Side-chain swaps in a minibinder for a YoeB family toxin

The target is a type II toxin-antitoxin system YoeB family toxin from Loigolactobacillus: MGNFKVLEHHSITKQRTKLAQAQLLNIYEHILDQLADNPFTQNYQMELLEPRNKRPKTYSMRINNQHRVVYTVDKATKTVRVWSAWTHYEKTVKQLKQ

The starting design is a minibinder of 86 residues: MNNFERELAEELAELAREFRRLEMALMRLLRRFRGGNGTFSDAEQREFRRLIRMLGLVRDDMEDVLRMMRDYRDITDPADSKERNQ

Predicted complex (target, then binder):
């Protein structure tokens, strides 16, 4: 087991500001803590995003119904890379359905 | 392509549509300049600066999405990424 190194893609900086303004930064940081401890647990409605590729697999953990933390895990280096935590297109999809 | 990659592509498409909308607004403003006295009013100058600023912000966001797509591809599918970087 052991702790994983969590690396945020540099685009997360802008997303953290948006998360804070939406009062979601605390749950985001709790998800990062979970990723550092064990990125494979089923907490936060964890999902495997398939059938993208063989390695590394891509997962998500939900912040809420609109936003999710998308991450990959490299077991050999014990590294979790966080790619996104803010989903702009979901507002657009809702509008298109109306 | 997985769900995340589709999300990034949709976001890029939405940003491109916004860029076009702002560009068209800028062209409408410039047509008034050419059709008028050759000077912008103070209000038109403010609108011109606003449109240029917004175009820059949208361009920056598009570049961020493209970089994320590239960086993600580099990690999840290295063979594809070599083709794009050469």
């Amino acid at each position: 087991m052991g702790n994983f190194k969590v690396l945020e893609h540099h685009s997360i900086t802008k997303q953290r500001t948006k998360l804070a303004q939406a009062q979601l930064l605390n749950i985001y940081e709790h998800i990062l803590d979970q990723l550092a401890d064990n990125p494979f647990t089923q907490n936060y409605q964890m999902e495997l995003l398939e059938p993208r590729n063989k390695r590394p697999k891509t997962y998500s953990m939900r912040i809420n119904n609109q936003h999710r933390v998308v991450y990959t895990v490299d077991k050999a280096t014990k590294t979790v890379r966080v790619w996104s935590a803010w989903t702009h297109y979901e507002k657009t999809v809702k509008q298109l359905k109306q | 392509m997985n769900n995340f990659e589709r999300e990034l592509a949709e976001e890029l498409a939405e940003l491109a549509r916004e860029f076009r909308r702002l560009e068209m607004a800028l062209m409408r403003l410039l047509r008034r300049f050419r059709g008028g006295n050759g000077t912008f009013s103070d209000a038109e100058q403010r609108e011109f600066r606003r449109l240029i600023r917004m175009l820059g912000l949208v361009r920056d966001d598009m570049e961020d999405v493209l970089r994320m797509m590239r960086d993600y591809r580099d990690i999840t599918d290295p063979a594809d990424s070599k083709e794009r970087n050469q």

The binder's first two helices meet a site that includes target strand residues T58, R68, V70, R81, W83 and S84, loop residues H9, P56 and H88, and helix residues H10 and K14. Every structure and outcome here is computed, and none comes from measured binding. Each trial is compared with the baseline, the best design up to that point. Residues belong to the binder unless marked as the target's.

Problem: What follows from R to A at position 67 and I to K at position 75, both in helix 2?

Solution: The pair is predicted to bind more weakly. In the baseline, R67 rests against target H10, and I75 against target P56, R81 and W83. The variant cannot be placed reliably. Alanine shortens one side chain and lysine brings positive charge toward target R81, so either swap could be responsible.

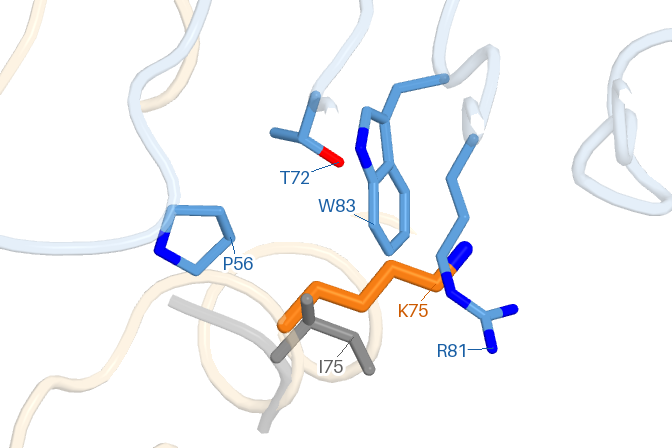
I to K at position 75, overlaid on the earlier pose near target P56, R81 and W83, with the old side chain gray, the new one orange and target residues blue. The close-ups each come from a single predicted structure, whose polar contacts are dashed; some don't hold up in repeat predictions, and the text doesn't count them.

Problem: How does helix 2 respond to Y to L at position 72 with R to I at position 73?

Solution: Predicted affinity is lower. Y72 hydrogen-bonds to target T58 and lies against target W83, while R73 has no consistent partner. The new pose is uncertain, but losing tyrosine's ring and hydroxyl seems the likelier cause.

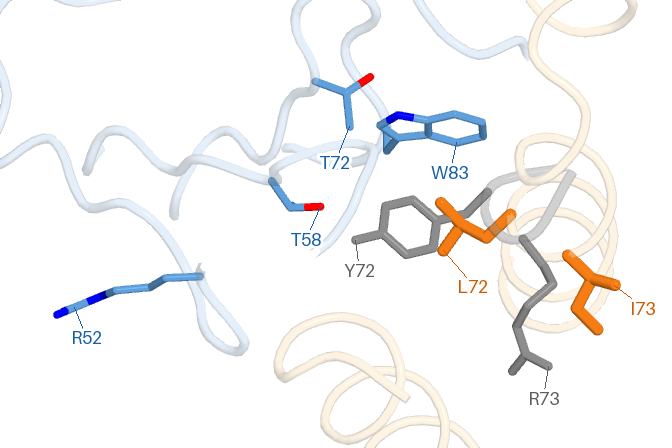
Y to L at position 72 and R to I at position 73, with target R52, T58, T72 and W83.

Problem: What about D to Q at position 64 and T to Q at position 76, again in helix 2?

Solution: The prediction is essentially unchanged, and the baseline stays. The salt bridge from D64 to target K14 becomes a simple contact. Q76 hydrogen-bonds to the backbone of target P56, which T76 only grazes. These changes may cancel, or both may matter little.

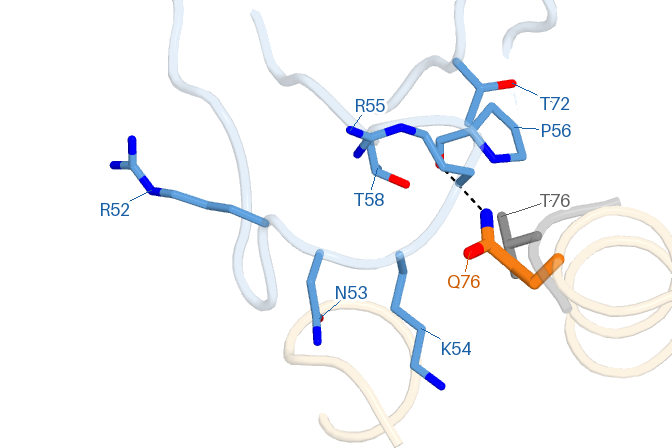
T to Q at position 76, with target K54, R55, P56 and T58.

Problem: What is the effect of F to L at position 4, in helix 1, with D to G at position 61, in helix 2?

Solution: This is a predicted loss, with no dependable pose. F4 sits against target V70, W83 and S84, and D61 forms a salt bridge with target K14. Leucine offers less surface than phenylalanine, while glycine removes the charge and may loosen the helix. Their effects cannot be separated.

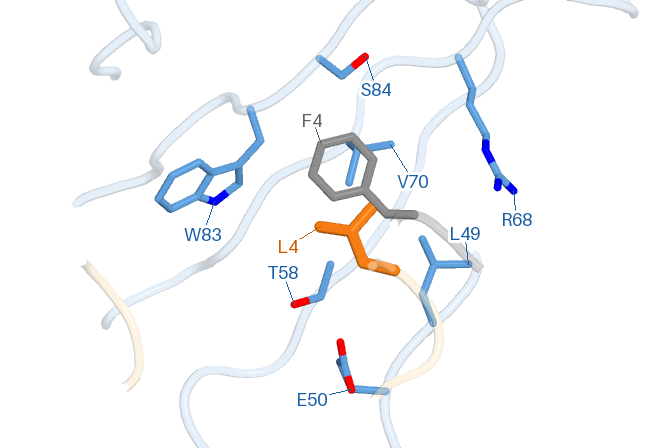
F to L at position 4, with target V70, W83 and S84.

Problem: How does the design fare with F to Q at position 4 and R to W at position 67?

Solution: It comes out behind in the prediction, and its placement is unclear. Glutamine puts a polar amide where F4 covers target V70 and W83. Tryptophan puts rigid bulk where flexible R67 meets target H10. Either could disturb the fit.

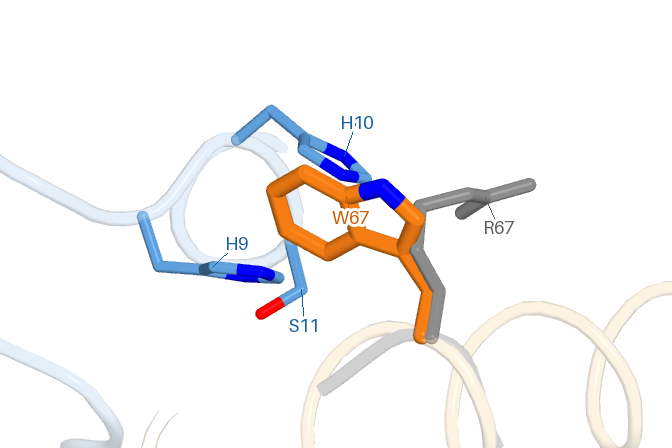
R to W at position 67, overlaid on the earlier pose beside target H9, H10 and S11.

Problem: What does Y to D at position 72 do alone?

Solution: The swap is expected to hurt. No trustworthy pose emerges, but short, charged aspartate is unlikely to reproduce either tyrosine's hydrogen bond to target T58 or its contact with target W83. This time the loss can be assigned to position 72.

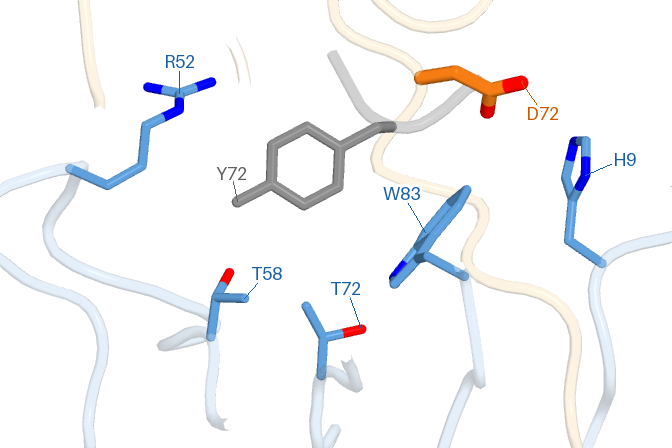
Y to D at position 72, overlaid on the earlier pose with target T58 and W83.

Problem: What happens with I to E at position 75?

Solution: Predicted affinity is higher, and this becomes the baseline. E75 gives up isoleucine's contact with target P56, stays against target R81 and W83, and adds a salt bridge to that arginine. Nearby, T76 gains contact with target K54. Charge pairing plausibly explains the gain, and fits the earlier loss with lysine here.

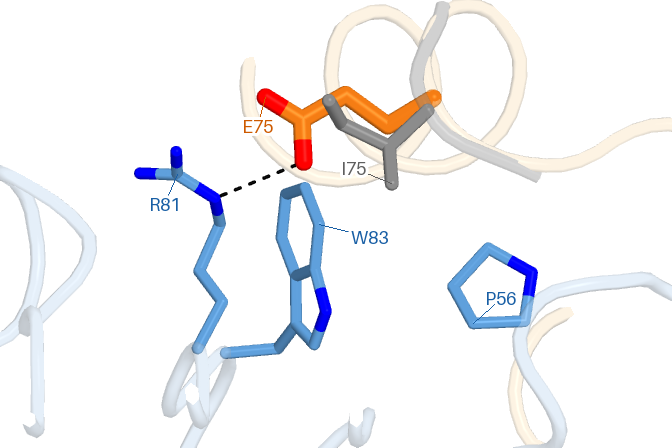
I to E at position 75, with target P56, R81 and W83.

Problem: What does R to Y at position 67 do by itself?

Solution: It brings a large predicted loss and leaves the pose unresolved. Alanine, tryptophan and tyrosine have now all appeared here in losing variants, though only tyrosine alone. Arginine's reach or charge may matter, but its contact with target H10 hardly explains so large an effect.

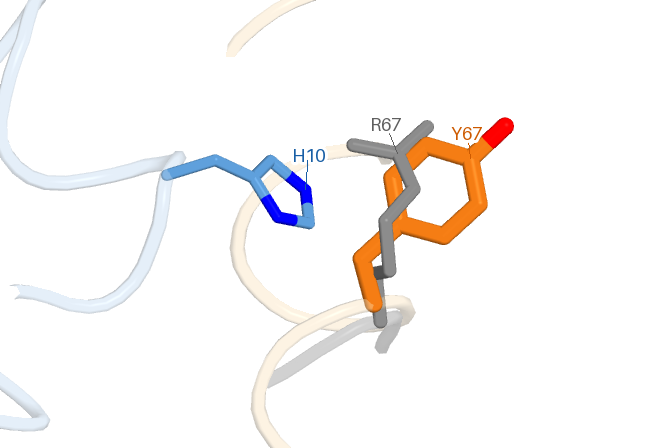
R to Y at position 67, beside target H10.

Problem: Where do F to Y at position 4 and P to A at position 78, in helix 3, leave the design?

Solution: It comes out far behind in the prediction, without a credible pose. Tyrosine adds a hydroxyl that may not fit where F4 meets target V70, W83 and S84. P78 only brushes target N53 and K54, but replacing proline could alter the local backbone, so the cause stays open.

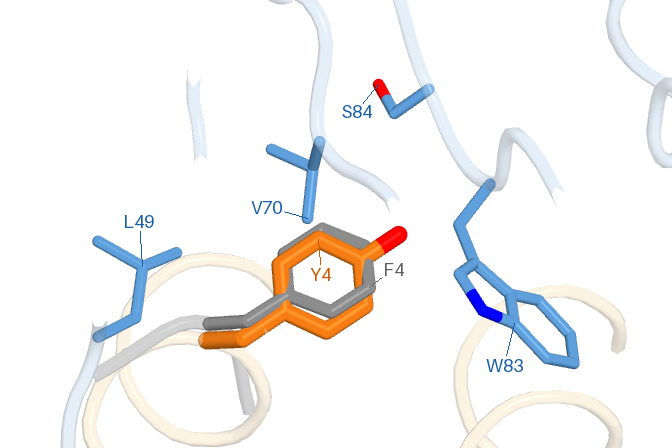
F to Y at position 4, overlaid on the earlier pose with target L49, V70, W83 and S84.

Problem: What comes of D to W at position 64 with T to E at position 76?

Solution: The variant is predicted to bind more weakly, and its position on the target is uncertain. Tryptophan cannot keep the salt bridge from D64 to target K14, and glutamate may disrupt the hydrogen bond T76 now makes to target K54. Since glutamines at both positions are tolerated, added bulk or charge may be the trouble.

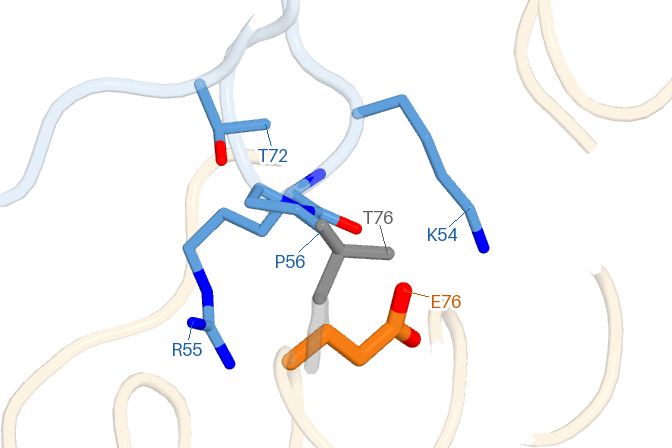
T to E at position 76, with target K54, R55, P56 and T72.

Problem: What is the result of F to M at position 4 alone?

Solution: Predicted affinity is much lower, and no pose is well supported. Methionine is hydrophobic, but flexible and without a ring. The patch at target V70, W83 and S84 therefore seems to need phenylalanine's particular shape, consistent with every other variant here.

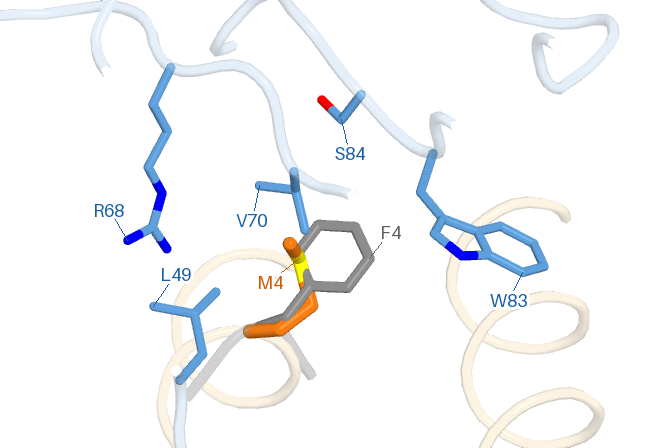
F to M at position 4, overlaid on the earlier pose with target V70, W83 and S84.

Problem: How does helix 1 take E to Q at position 11 with L to M at position 15?

Solution: The pair is a predicted gain, and both swaps enter the baseline. Q11 keeps glutamate's contact with target T87 and its hydrogen bonds to the side chain and backbone of target H88, but leaves target Y89. M15 touches target H88 as leucine does. Elsewhere, D71 loses contact with target W83, and T76 with target K54. These contacts do not explain the gain, although they show that an uncharged amide can supply the hydrogen bonds.

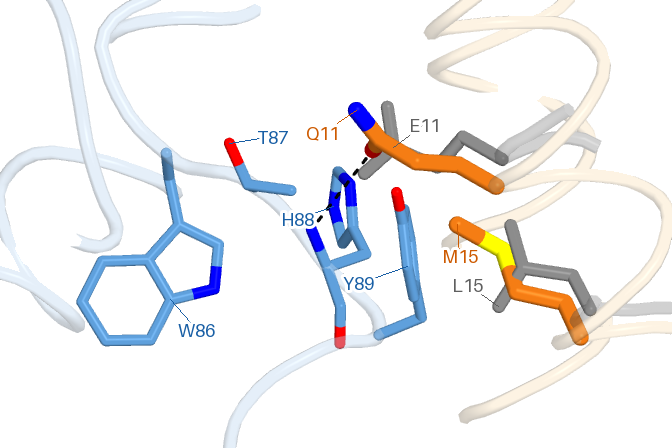
E to Q at position 11 and L to M at position 15, with target T87, H88 and Y89.

Problem: What follows from F to L at position 4 with E to I at position 75?

Solution: The combination is expected to hurt. L4 keeps target V70 and W83 but misses target S84, and I75 trades the salt bridge to target R81 for contact with target P56. The binder shifts: N3 reaches target L49, and E14 and D61 hydrogen-bond to target Y89, while M15 and D61 leave target H88 and Q11 loses its bond to that residue's backbone. Both swaps may contribute.

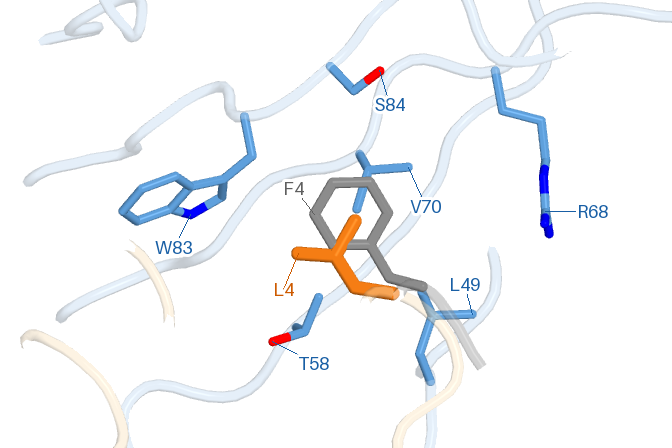
F to L at position 4, with target L49, V70, W83 and S84.

Problem: What does M to I at position 68, in helix 2, do?

Solution: The design is predicted to bind more tightly and becomes the baseline. M68 touches target H9 and S84, whereas I68 touches target H9 and S11. D64 also gains contact with target S11. The shorter, branched side chain may let helix 2 settle closer to this part of the target.

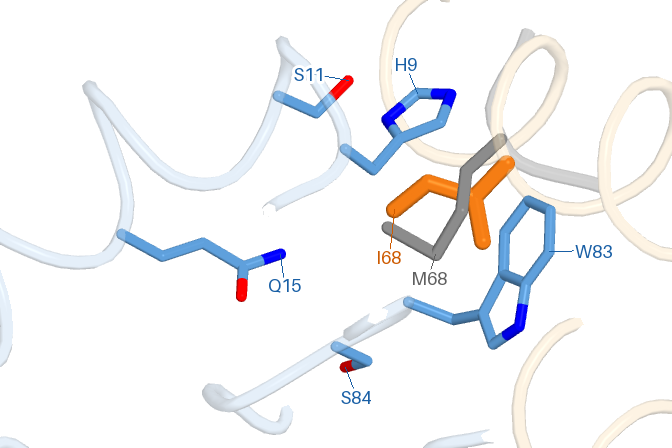
M to I at position 68, with target H9, S11 and S84.

Problem: What is the effect of E to G at position 14, in helix 1, with E to R at position 47, in helix 2?

Solution: The pair comes out ahead in the prediction and is carried forward. E14 lies against target Y89, while G14 only skims target E90. Neither residue at position 47 has a lasting target contact. However, R17 gains a salt bridge with target E90, and E18 a hydrogen bond to the backbone of target K91. Removing E14 may let this acidic part of the loop approach, though neither swap is tested alone.

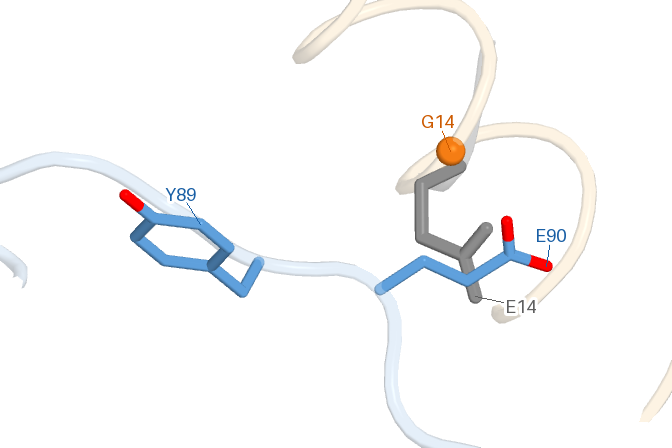
E to G at position 14, with target Y89 and E90.

Problem: What about R to K at position 17, in helix 1, with D to Y at position 61?

Solution: Predicted affinity is lower. K17 keeps the positive charge but loses the salt bridge to target E90. Y61 exchanges salt bridges with target K14 and K18 for contact with target K14, Y89, T92 and V93. The pose moves, taking M15 and the backbone hydrogen bond from Q11 off target H88 and onto target Y89. E5 pairs with target K54, and E18 leaves target E90. The new contacts apparently fail to repay the lost ones.

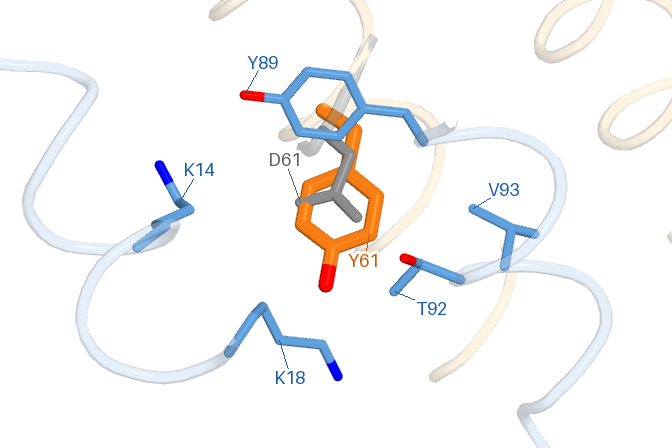
D to Y at position 61, with target K14, K18, Y89, T92 and V93.

Problem: How do M to Y at position 15 and E to Y at position 75 fare?

Solution: Together they are expected to help, and both join the baseline. Y15 keeps the contact with target H88 and adds a hydrogen bond to it. Y75 gives up the salt bridge but lies across target P56, R81 and W83, and E7 gains contact with target T87. A broad ring may substitute for charge pairing at position 75, although Y15 could account for the gain.

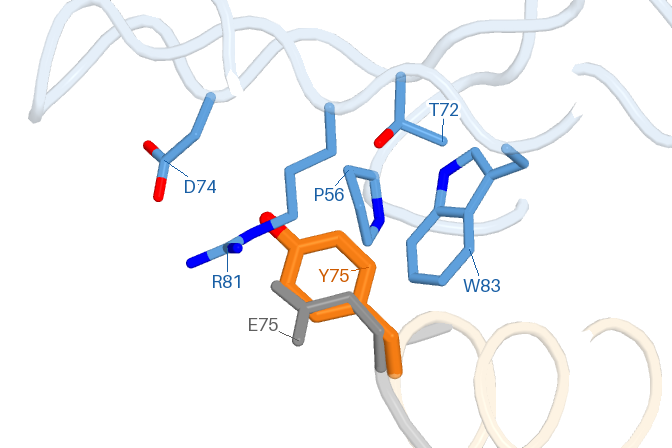
E to Y at position 75, with target P56, R81 and W83.

Problem: What happens with D to Y at position 71, in helix 2?

Solution: The variant is predicted to bind far more weakly. Y71 touches target H9 and W83 but loses aspartate's hydrogen bond to target H9. Hydrogen bonds also vanish from N3 to target R68, and from Q11 and E18 to target H88. The larger side chain may push the binder out of alignment, affecting even helix 1.

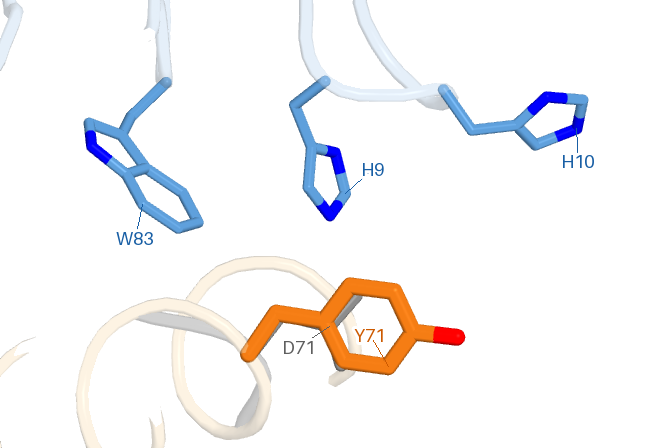
D to Y at position 71, with target H9, H10 and W83.

The best design overall carries Q11, G14, Y15, R47, I68 and Y75. Its interface is modelled with confidence, and it comes out far ahead of the start in the prediction.

Its sequence is: MNNFERELAEQLAGYAREFRRLEMALMRLLRRFRGGNGTFSDAEQRRFRRLIRMLGLVRDDMEDVLRIMRDYRDYTDPADSKERNQ

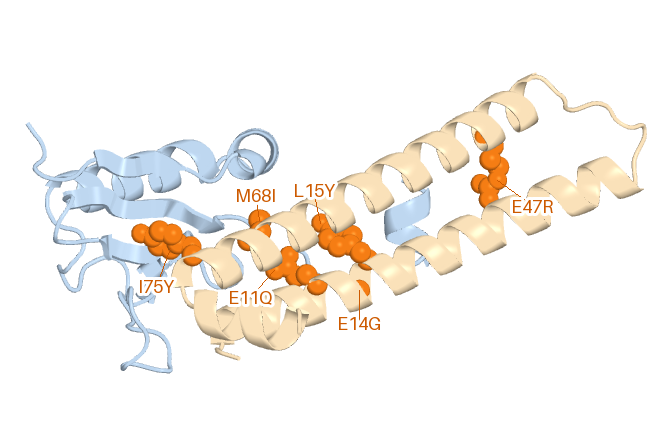
The whole final complex, with the target pale blue, the binder pale orange and side chains that differ from the start as orange spheres.

The predictions favor a binder that surrounds target W83 with aromatic side chains: phenylalanine at position 4, tyrosine at 72, where it also hydrogen-bonds to target T58, and tyrosine at 75. Glutamate at 75 is a supported alternative that pairs with target R81. Near target H9, they favor compact isoleucine at 68 and hydrogen-bonding aspartate at 71, with arginine retained at 67.

Along the target's H88 loop, the favored design has hydrogen-bonding side chains at 11, 15 and 18, glycine at 14, and arginines at 17 and 21 facing target E90, though none of these is tested alone. It also sets acidic residues against positive charges: E7 by target R68, D61 by target K14 and K18, and D64 by target K14.

The predictions argue most strongly against methionine at 4 and tyrosine at 67 or 71, and also against aspartate at 72. Paired swaps suggest caution with any other replacement of F4, with lysine at 75, and with giving up the salt bridges of R17 and D61.